The target was a YCII-related domain-containing protein.

Target sequence: MKKTFFMKLIPPRSTFAHDMTDAEKAIMQEHIFYWKVLIQKGICITFGPVLDPAGVYGVAIVRIDDESQLAAIEANDPSVKHGVNKFESFPMIATFE

Starting nanobody, numbered sequentially along the chain: EVQLVESGGGLVEAGGSLRLSCVASGLTDSIVMMAWFRQVPGQEREFVSHIIVIGDRTYYADSVKGRFTISRDNAKNAMYLQMNELKPDDTAVYYCAAYVYRDGRVFGGFFTVFWGQGTQVTVSS

All structures and binding outcomes here are predictions from modelled interfaces, not measurements.

## Variant 1: F110W/T112L

The CDR3 edits F110W/T112L gave a better predicted binder than the starting design. Phe110 had packed against target Met20, Met28, Pro49 and Val56. Trp110 kept these partners and also reached target Phe16, Ala17 and Tyr57, suggesting that the larger indole filled this hydrophobic patch more fully. Position 112 had no stable target contact with either side chain, although its contribution was not tested separately. This variant became the parent sequence.

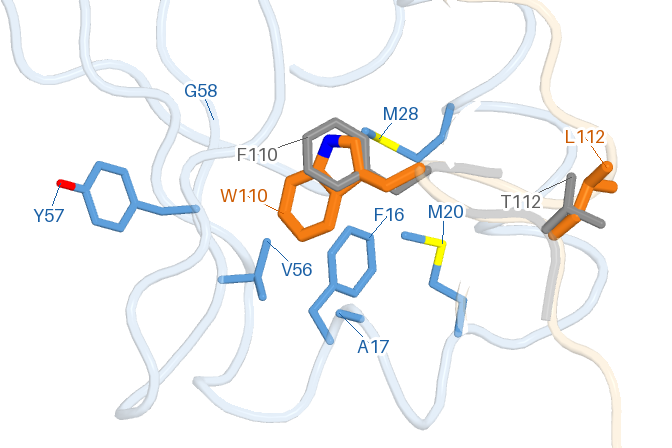
F110W/T112L near target Phe16, Ala17, Met20, Met28, Val56 and Tyr57, with old side chains in gray, new ones in orange and target residues in blue. Dashes in these pictures mark polar contacts in a single prediction; the discussion ignores those that don't recur across predictions.

## Variant 2: Y101N/F111Y

Y101N/F111Y, also in CDR3, caused a large predicted loss. In the parent sequence, Tyr101 rested on target Pro49, and Phe111 lay against target Ala17, Pro49, Leu51 and Val56. The variant could not be placed reliably on the target. Removing one ring and adding a hydroxyl to the other may both have suited this nonpolar surface poorly.

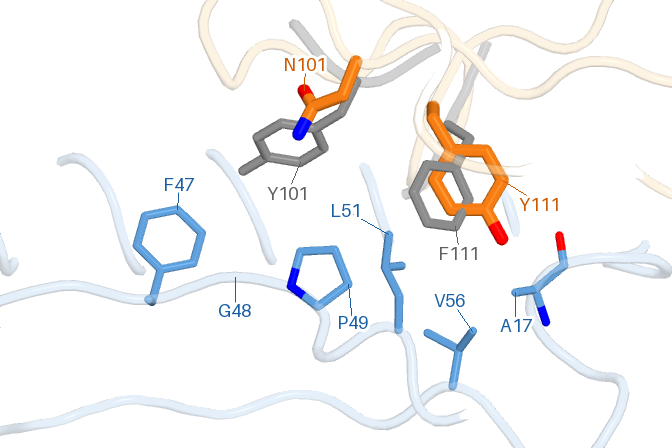
Y101N/F111Y near target Ala17, Pro49, Leu51 and Val56.

## Variant 3: M33S/I52F

M33S/I52F produced a much poorer predicted binder. Met33 in CDR1 had contacted target His18, and Ile52 in CDR2 had packed against target Leu51 and Pro53. No dependable binding arrangement emerged. Serine may have left a gap beside the histidine, or phenylalanine may have crowded the target loop.

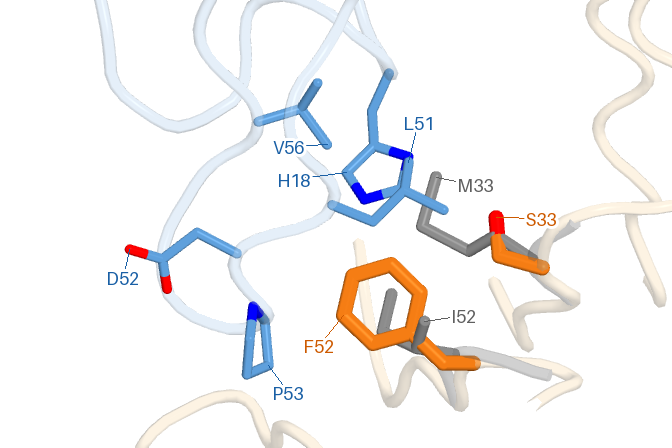
M33S/I52F laid onto the parent's pose, near target His18, Leu51 and Pro53.

## Variant 4: R57S/W110G

A large predicted loss followed R57S/W110G. In CDR2, Ser57 preserved the contact that arginine had made with target Pro53. Gly110, however, gave up the whole hydrophobic patch covered by tryptophan and only grazed target Ile32. Loss of the indole was the likely cause, and a new contact between binder Met33 and target Val56 did not compensate.

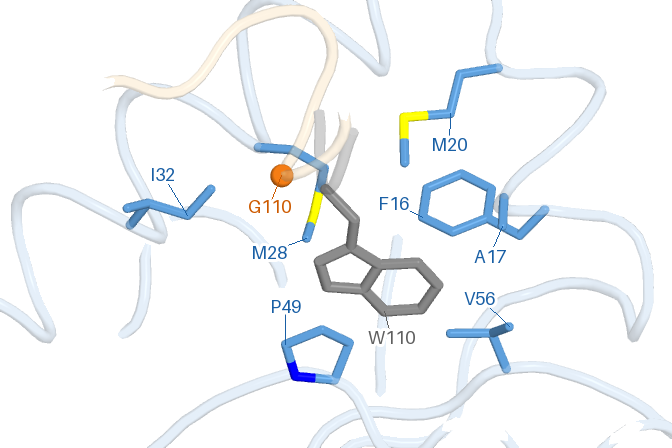
W110G near target Phe16, Met20, Met28, Ile32, Pro49 and Val56.

## Variant 5: R57S/Y59W

The CDR2 pair R57S/Y59W brought a predicted gain. Position 57 still packed on target Pro53, and position 59 on target Pro53 and Ala54, so the contacts offered no clear explanation. A broader ring or the removal of a long, charged side chain might have suited this nonpolar stretch. The result also supported W110G as the source of the preceding loss. Both edits entered the parent sequence.

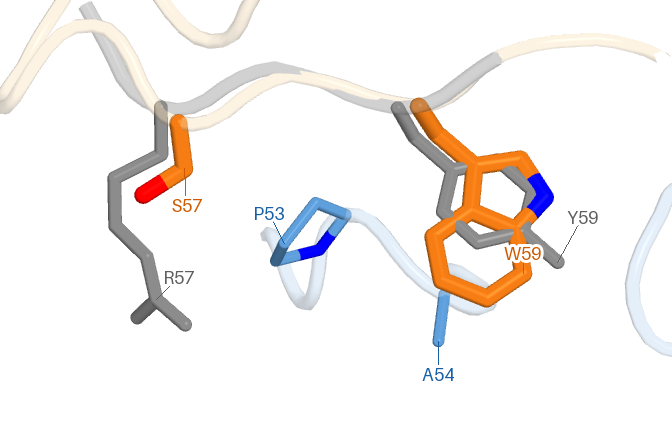
R57S/Y59W beside target Pro53 and Ala54.

## Variant 6: G108R/F111R

With G108R/F111R in CDR3, the nanobody was a far poorer predicted binder. Gly108 had lightly touched target Lys25 and Gln29, while Phe111 had occupied the nonpolar surface around target Leu51 and Val56. The variant's position on the target was uncertain. Arg111 would bring charge into a hydrophobic site, and Arg108 might be repelled by target Lys25.

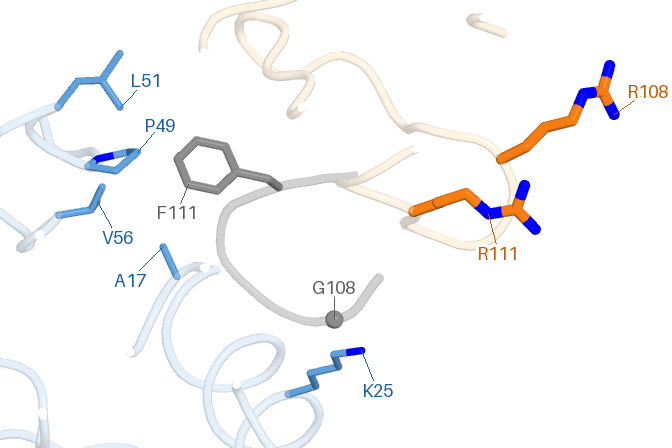
G108R/F111R superimposed on the parent's pose, near target Ala17, Lys25, Pro49, Leu51 and Val56.

## Variant 7: Y99L/R105K

The CDR3 edits Y99L/R105K led to a large predicted loss. Tyr99 had both packed against and hydrogen-bonded to target His18, whereas Arg105 had only brushed target Ile32. The model gave no trustworthy pose. Since lysine retained the charge at a marginal position, the more plausible cause was leucine, which lacks tyrosine's ring and hydroxyl.

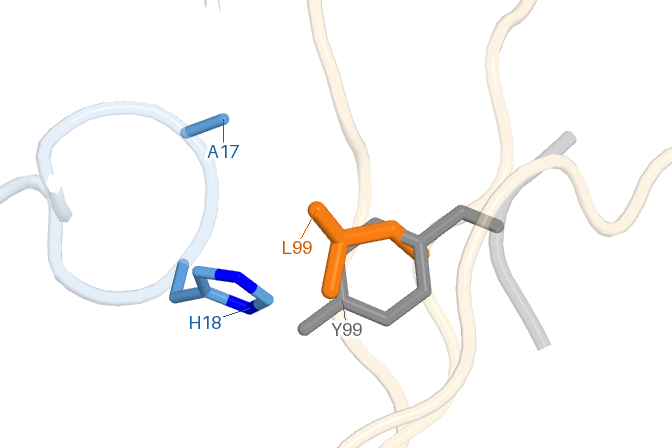
Y99L beside target Ala17 and His18.

## Variant 8: Y99Q/F111Y

Y99Q/F111Y was a much poorer predicted binder than the parent sequence. Tyr99 had engaged target His18 and Phe111 the neighbouring hydrophobic surface, but the variant could not be docked with confidence. Glutamine can form hydrogen bonds, yet may have lacked the reach and flat ring of tyrosine. F111Y had also been present in variant 2, so either edit could have been responsible.

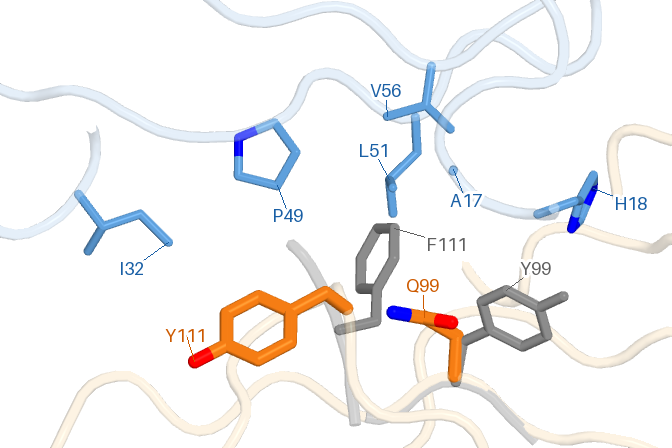
Y99Q/F111Y laid onto the parent's pose, near target Ala17, His18, Pro49, Leu51 and Val56.

## Variant 9: G108M/F111W

G108M/F111W resulted in a large predicted loss. Met108 packed against target Lys25, which glycine had only skimmed. Trp111 gained a hydrogen bond to the backbone of target Ala17 but lost phenylalanine's contact with Pro49. Beside it, binder Trp110 lost target Phe16 and Ala17 and picked up Gly58. This shift suggested that a second indole disturbed the fit of the first.

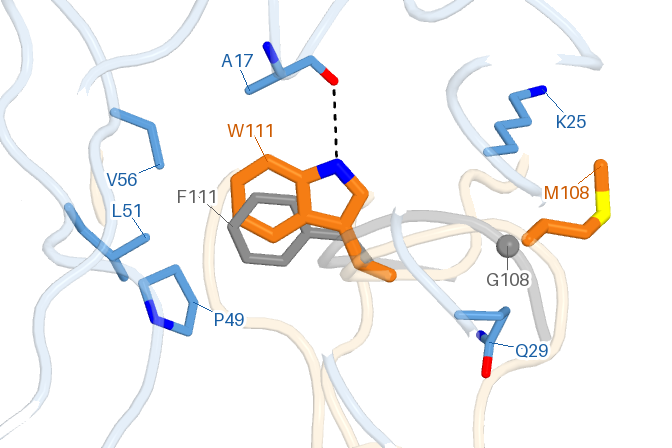
G108M/F111W near target Ala17, Lys25, Gln29, Pro49, Leu51 and Val56.

## Variant 10: H50F/G104K

Combining H50F in CDR2 with G104K in CDR3 gave a far poorer predicted binder. His50 had hydrogen-bonded to target His18 and to the backbone of target Pro53. Phe50 packed against both residues but could make neither bond, which probably accounted for much of the loss. The backbone of Lys104 bonded to target Lys36, although this edit also brought like charges close together. Added packing by binder Met33 and Phe47 did not offset the changes.

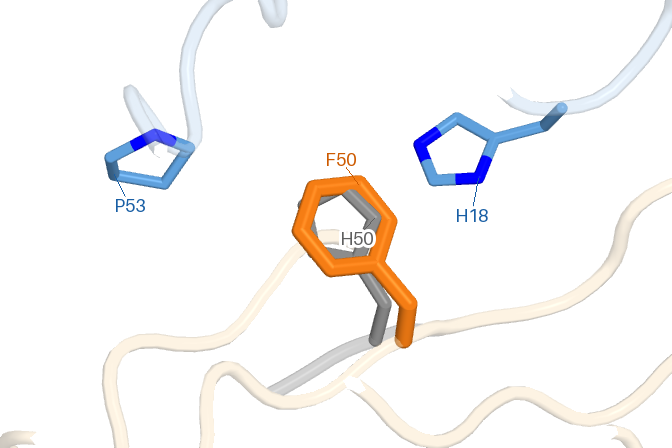
H50F beside target His18 and Pro53.

## Variant 11: R105W/G108Q

R105W/G108Q left predicted binding essentially unchanged. Position 105 traded a glancing contact with target Ile32 for one with Lys36. Gln108, like glycine, skimmed target Lys25 and Gln29, and it also brushed Met20. The backbone of binder Phe107 gained a hydrogen bond to target Gln29. This part of CDR3 appeared to tolerate larger side chains without benefiting, and the parent sequence was retained.

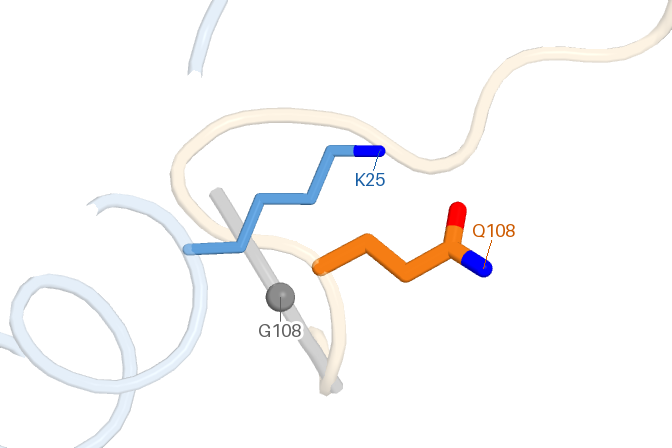
G108Q beside target Lys25.

## Variant 12: G104D/F107D

Neither a predicted gain nor a loss came from G104D/F107D in CDR3. Asp104 remained in slight contact with target Lys36, and position 107 shifted its faint contact from target Gln29 to Lys25. The backbone of binder Asp103 formed a hydrogen bond to target Lys36. The new acidic groups made no salt bridges with these lysines, perhaps explaining the lack of benefit. The edits were not kept.

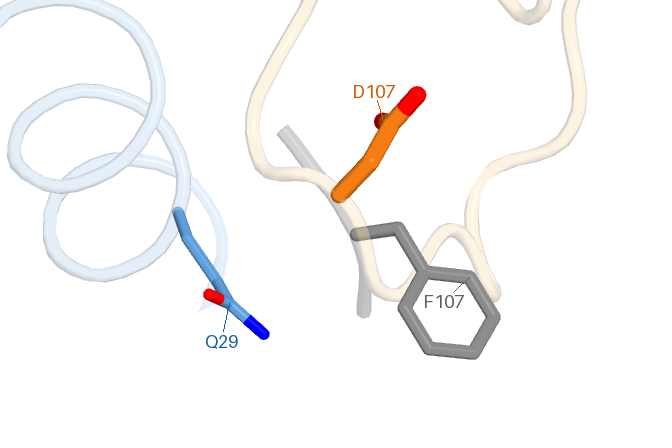
F107D beside target Gln29.

## Variant 13: Y99F/G104R

Y99F/G104R incurred a large predicted loss. Phe99 still packed against target His18, but the hydrogen bond disappeared with the hydroxyl, and binder Met33 also lost contact with that histidine. Arg104, like glycine, made only slight contact with target Lys36. The result suggested that a ring alone was insufficient at position 99, although the added positive charge could have contributed.

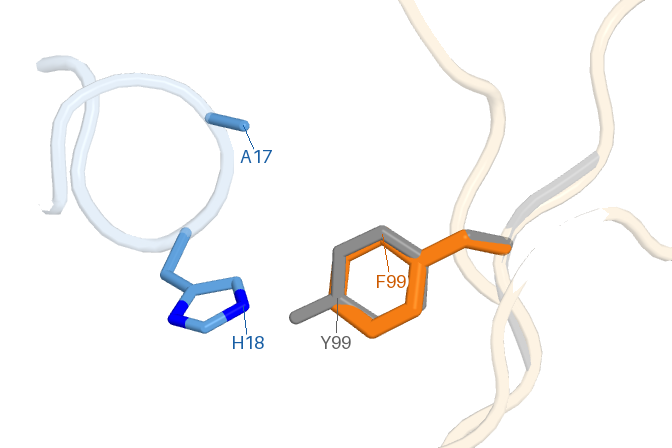
Y99F beside target Ala17 and His18.

## Variant 14: W59Y/G108S

W59Y/G108S was about as good a predicted binder as the parent sequence. The restored Tyr59 covered target Pro53 and Ala54 as tryptophan had, and Ser108 stayed in light contact with target Lys25 and Gln29. Either ring seemed adequate at position 59, hinting that R57S had contributed to the gain in variant 5. The parent sequence kept Trp59 and Gly108.

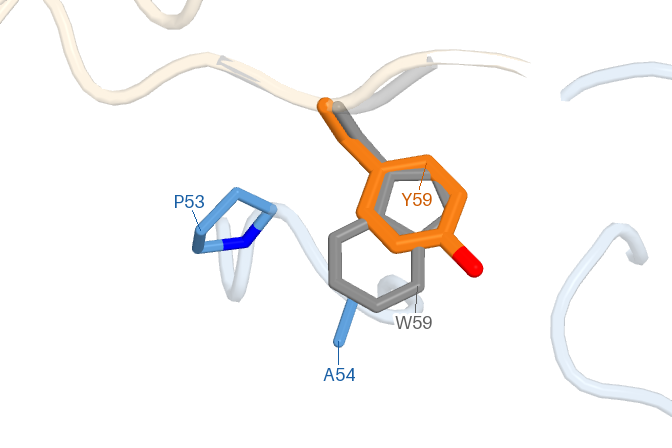
W59Y beside target Pro53 and Ala54.

## Variant 15: Y99W/G109V

The CDR3 pair Y99W/G109V made a much poorer predicted binder. Trp99 packed against target His18 without tyrosine's hydrogen bond. Gly109 had lain close to target Met20, Lys25, Met28 and Ile32, while valine grazed only Ile32. Binder Met33 lost target His18, and binder Trp110 lost target Ala17 and Tyr57. Added bulk at either position may have displaced the loop.

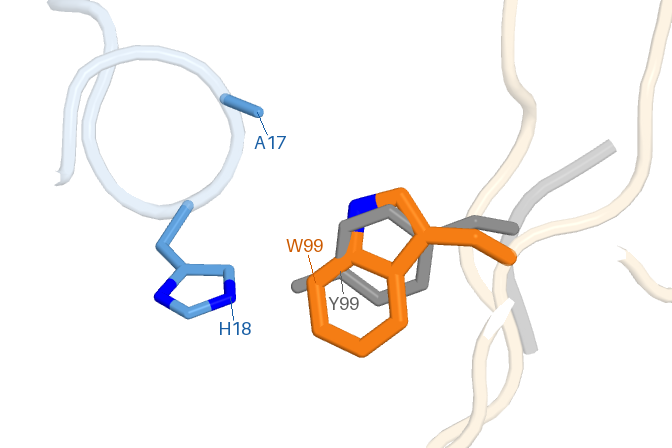
Y99W beside target Ala17 and His18.

## Variant 16: R102D/D103E

R102D/D103E in CDR3 yielded a predicted gain. Neither original residue had a stable target contact. Asp102 still had none, but the backbone of Glu103 hydrogen-bonded to target Lys36. A similar bond had brought no gain in variant 12, so it was probably not the whole explanation. A more negative loop may have suited the lysine-bearing target helix, or its conformation may have shifted. This variant became the parent sequence.

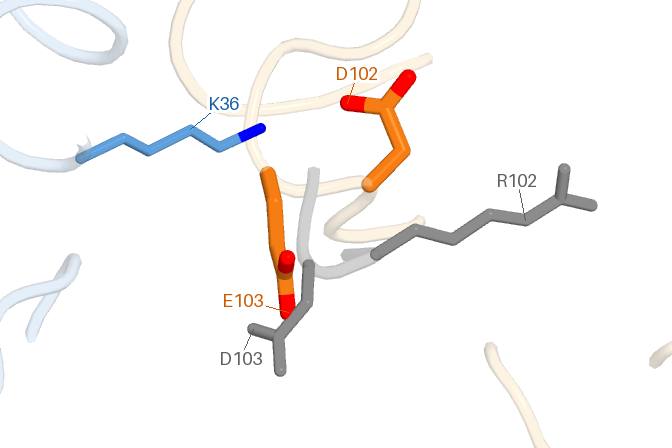
R102D/D103E near target Lys36.

## Variant 17: H50D/G104H

H50D/G104H showed a large predicted loss. Asp50 still packed on target Pro53, but lost the bond to its backbone and all contact with target His18. Aspartate was probably too short to bridge the two. His104 lost glycine's backbone hydrogen bond to target Gln29 and only brushed Lys36, while the backbone of binder Val106 bonded to Gln29 instead.

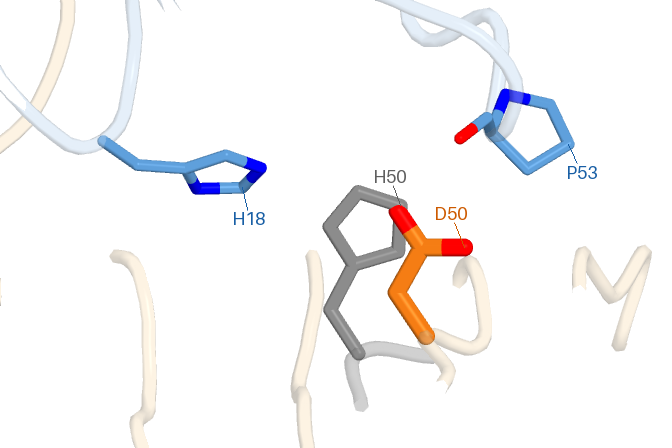
H50D beside target His18 and Pro53.

## Final design and target preferences

Variant 16, carrying R57S/Y59W/R102D/D103E/F110W/T112L, was the best design. It was a far better predicted binder than the starting nanobody, and its interface was modelled with confidence.

Final sequence: EVQLVESGGGLVEAGGSLRLSCVASGLTDSIVMMAWFRQVPGQEREFVSHIIVIGDSTWYADSVKGRFTISRDNAKNAMYLQMNELKPDDTAVYYCAAYVYDEGRVFGGWFLVFWGQGTQVTVSS

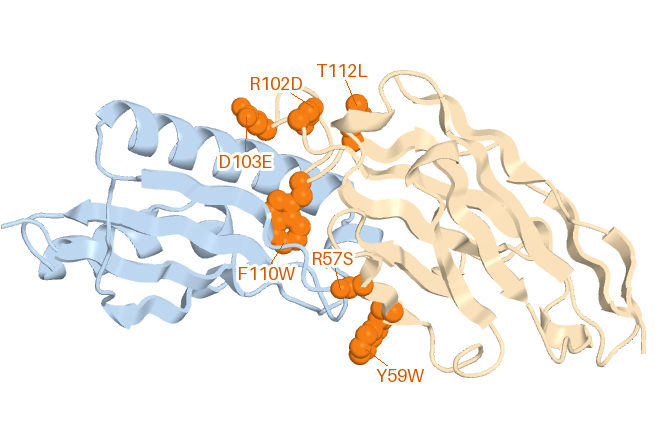
The final complex, with the target in pale blue, the binder in pale orange and side chains that differ from the start as orange spheres.

The predictions favored a binder that enclosed target His18 and covered the adjacent hydrophobic surface. Binder His50 and Tyr99 hydrogen-bonded to that histidine, His50 also bonded to the backbone of target Pro53, and binder Met33, Phe37 and Phe47 packed around the histidine. On the hydrophobic surface, the preferred binder residues were a large aromatic, Trp110, against target Phe16, Met20, Met28 and Tyr57, and an apolar Phe111 against target Pro49, Leu51 and Val56.

Binder Val32, Ile52 and Tyr101 extended this packing. Beside target Pro53, the predictions favored a small Ser57 with tryptophan or tyrosine at binder position 59. Binder positions 105, 107 and 108 tolerated some variation, and acidic residues at 102 and 103 were favored near target Lys36.

The predictions argued against replacing binder His50, Tyr99 or Phe111, even with similar side chains, and against removing the ring at position 110. Losses also accompanied M33S/I52F, Y101N, G109V, and lysine, arginine or histidine at binder position 104. Because every edit was tested in a pair, these preferences for individual positions remained inferences.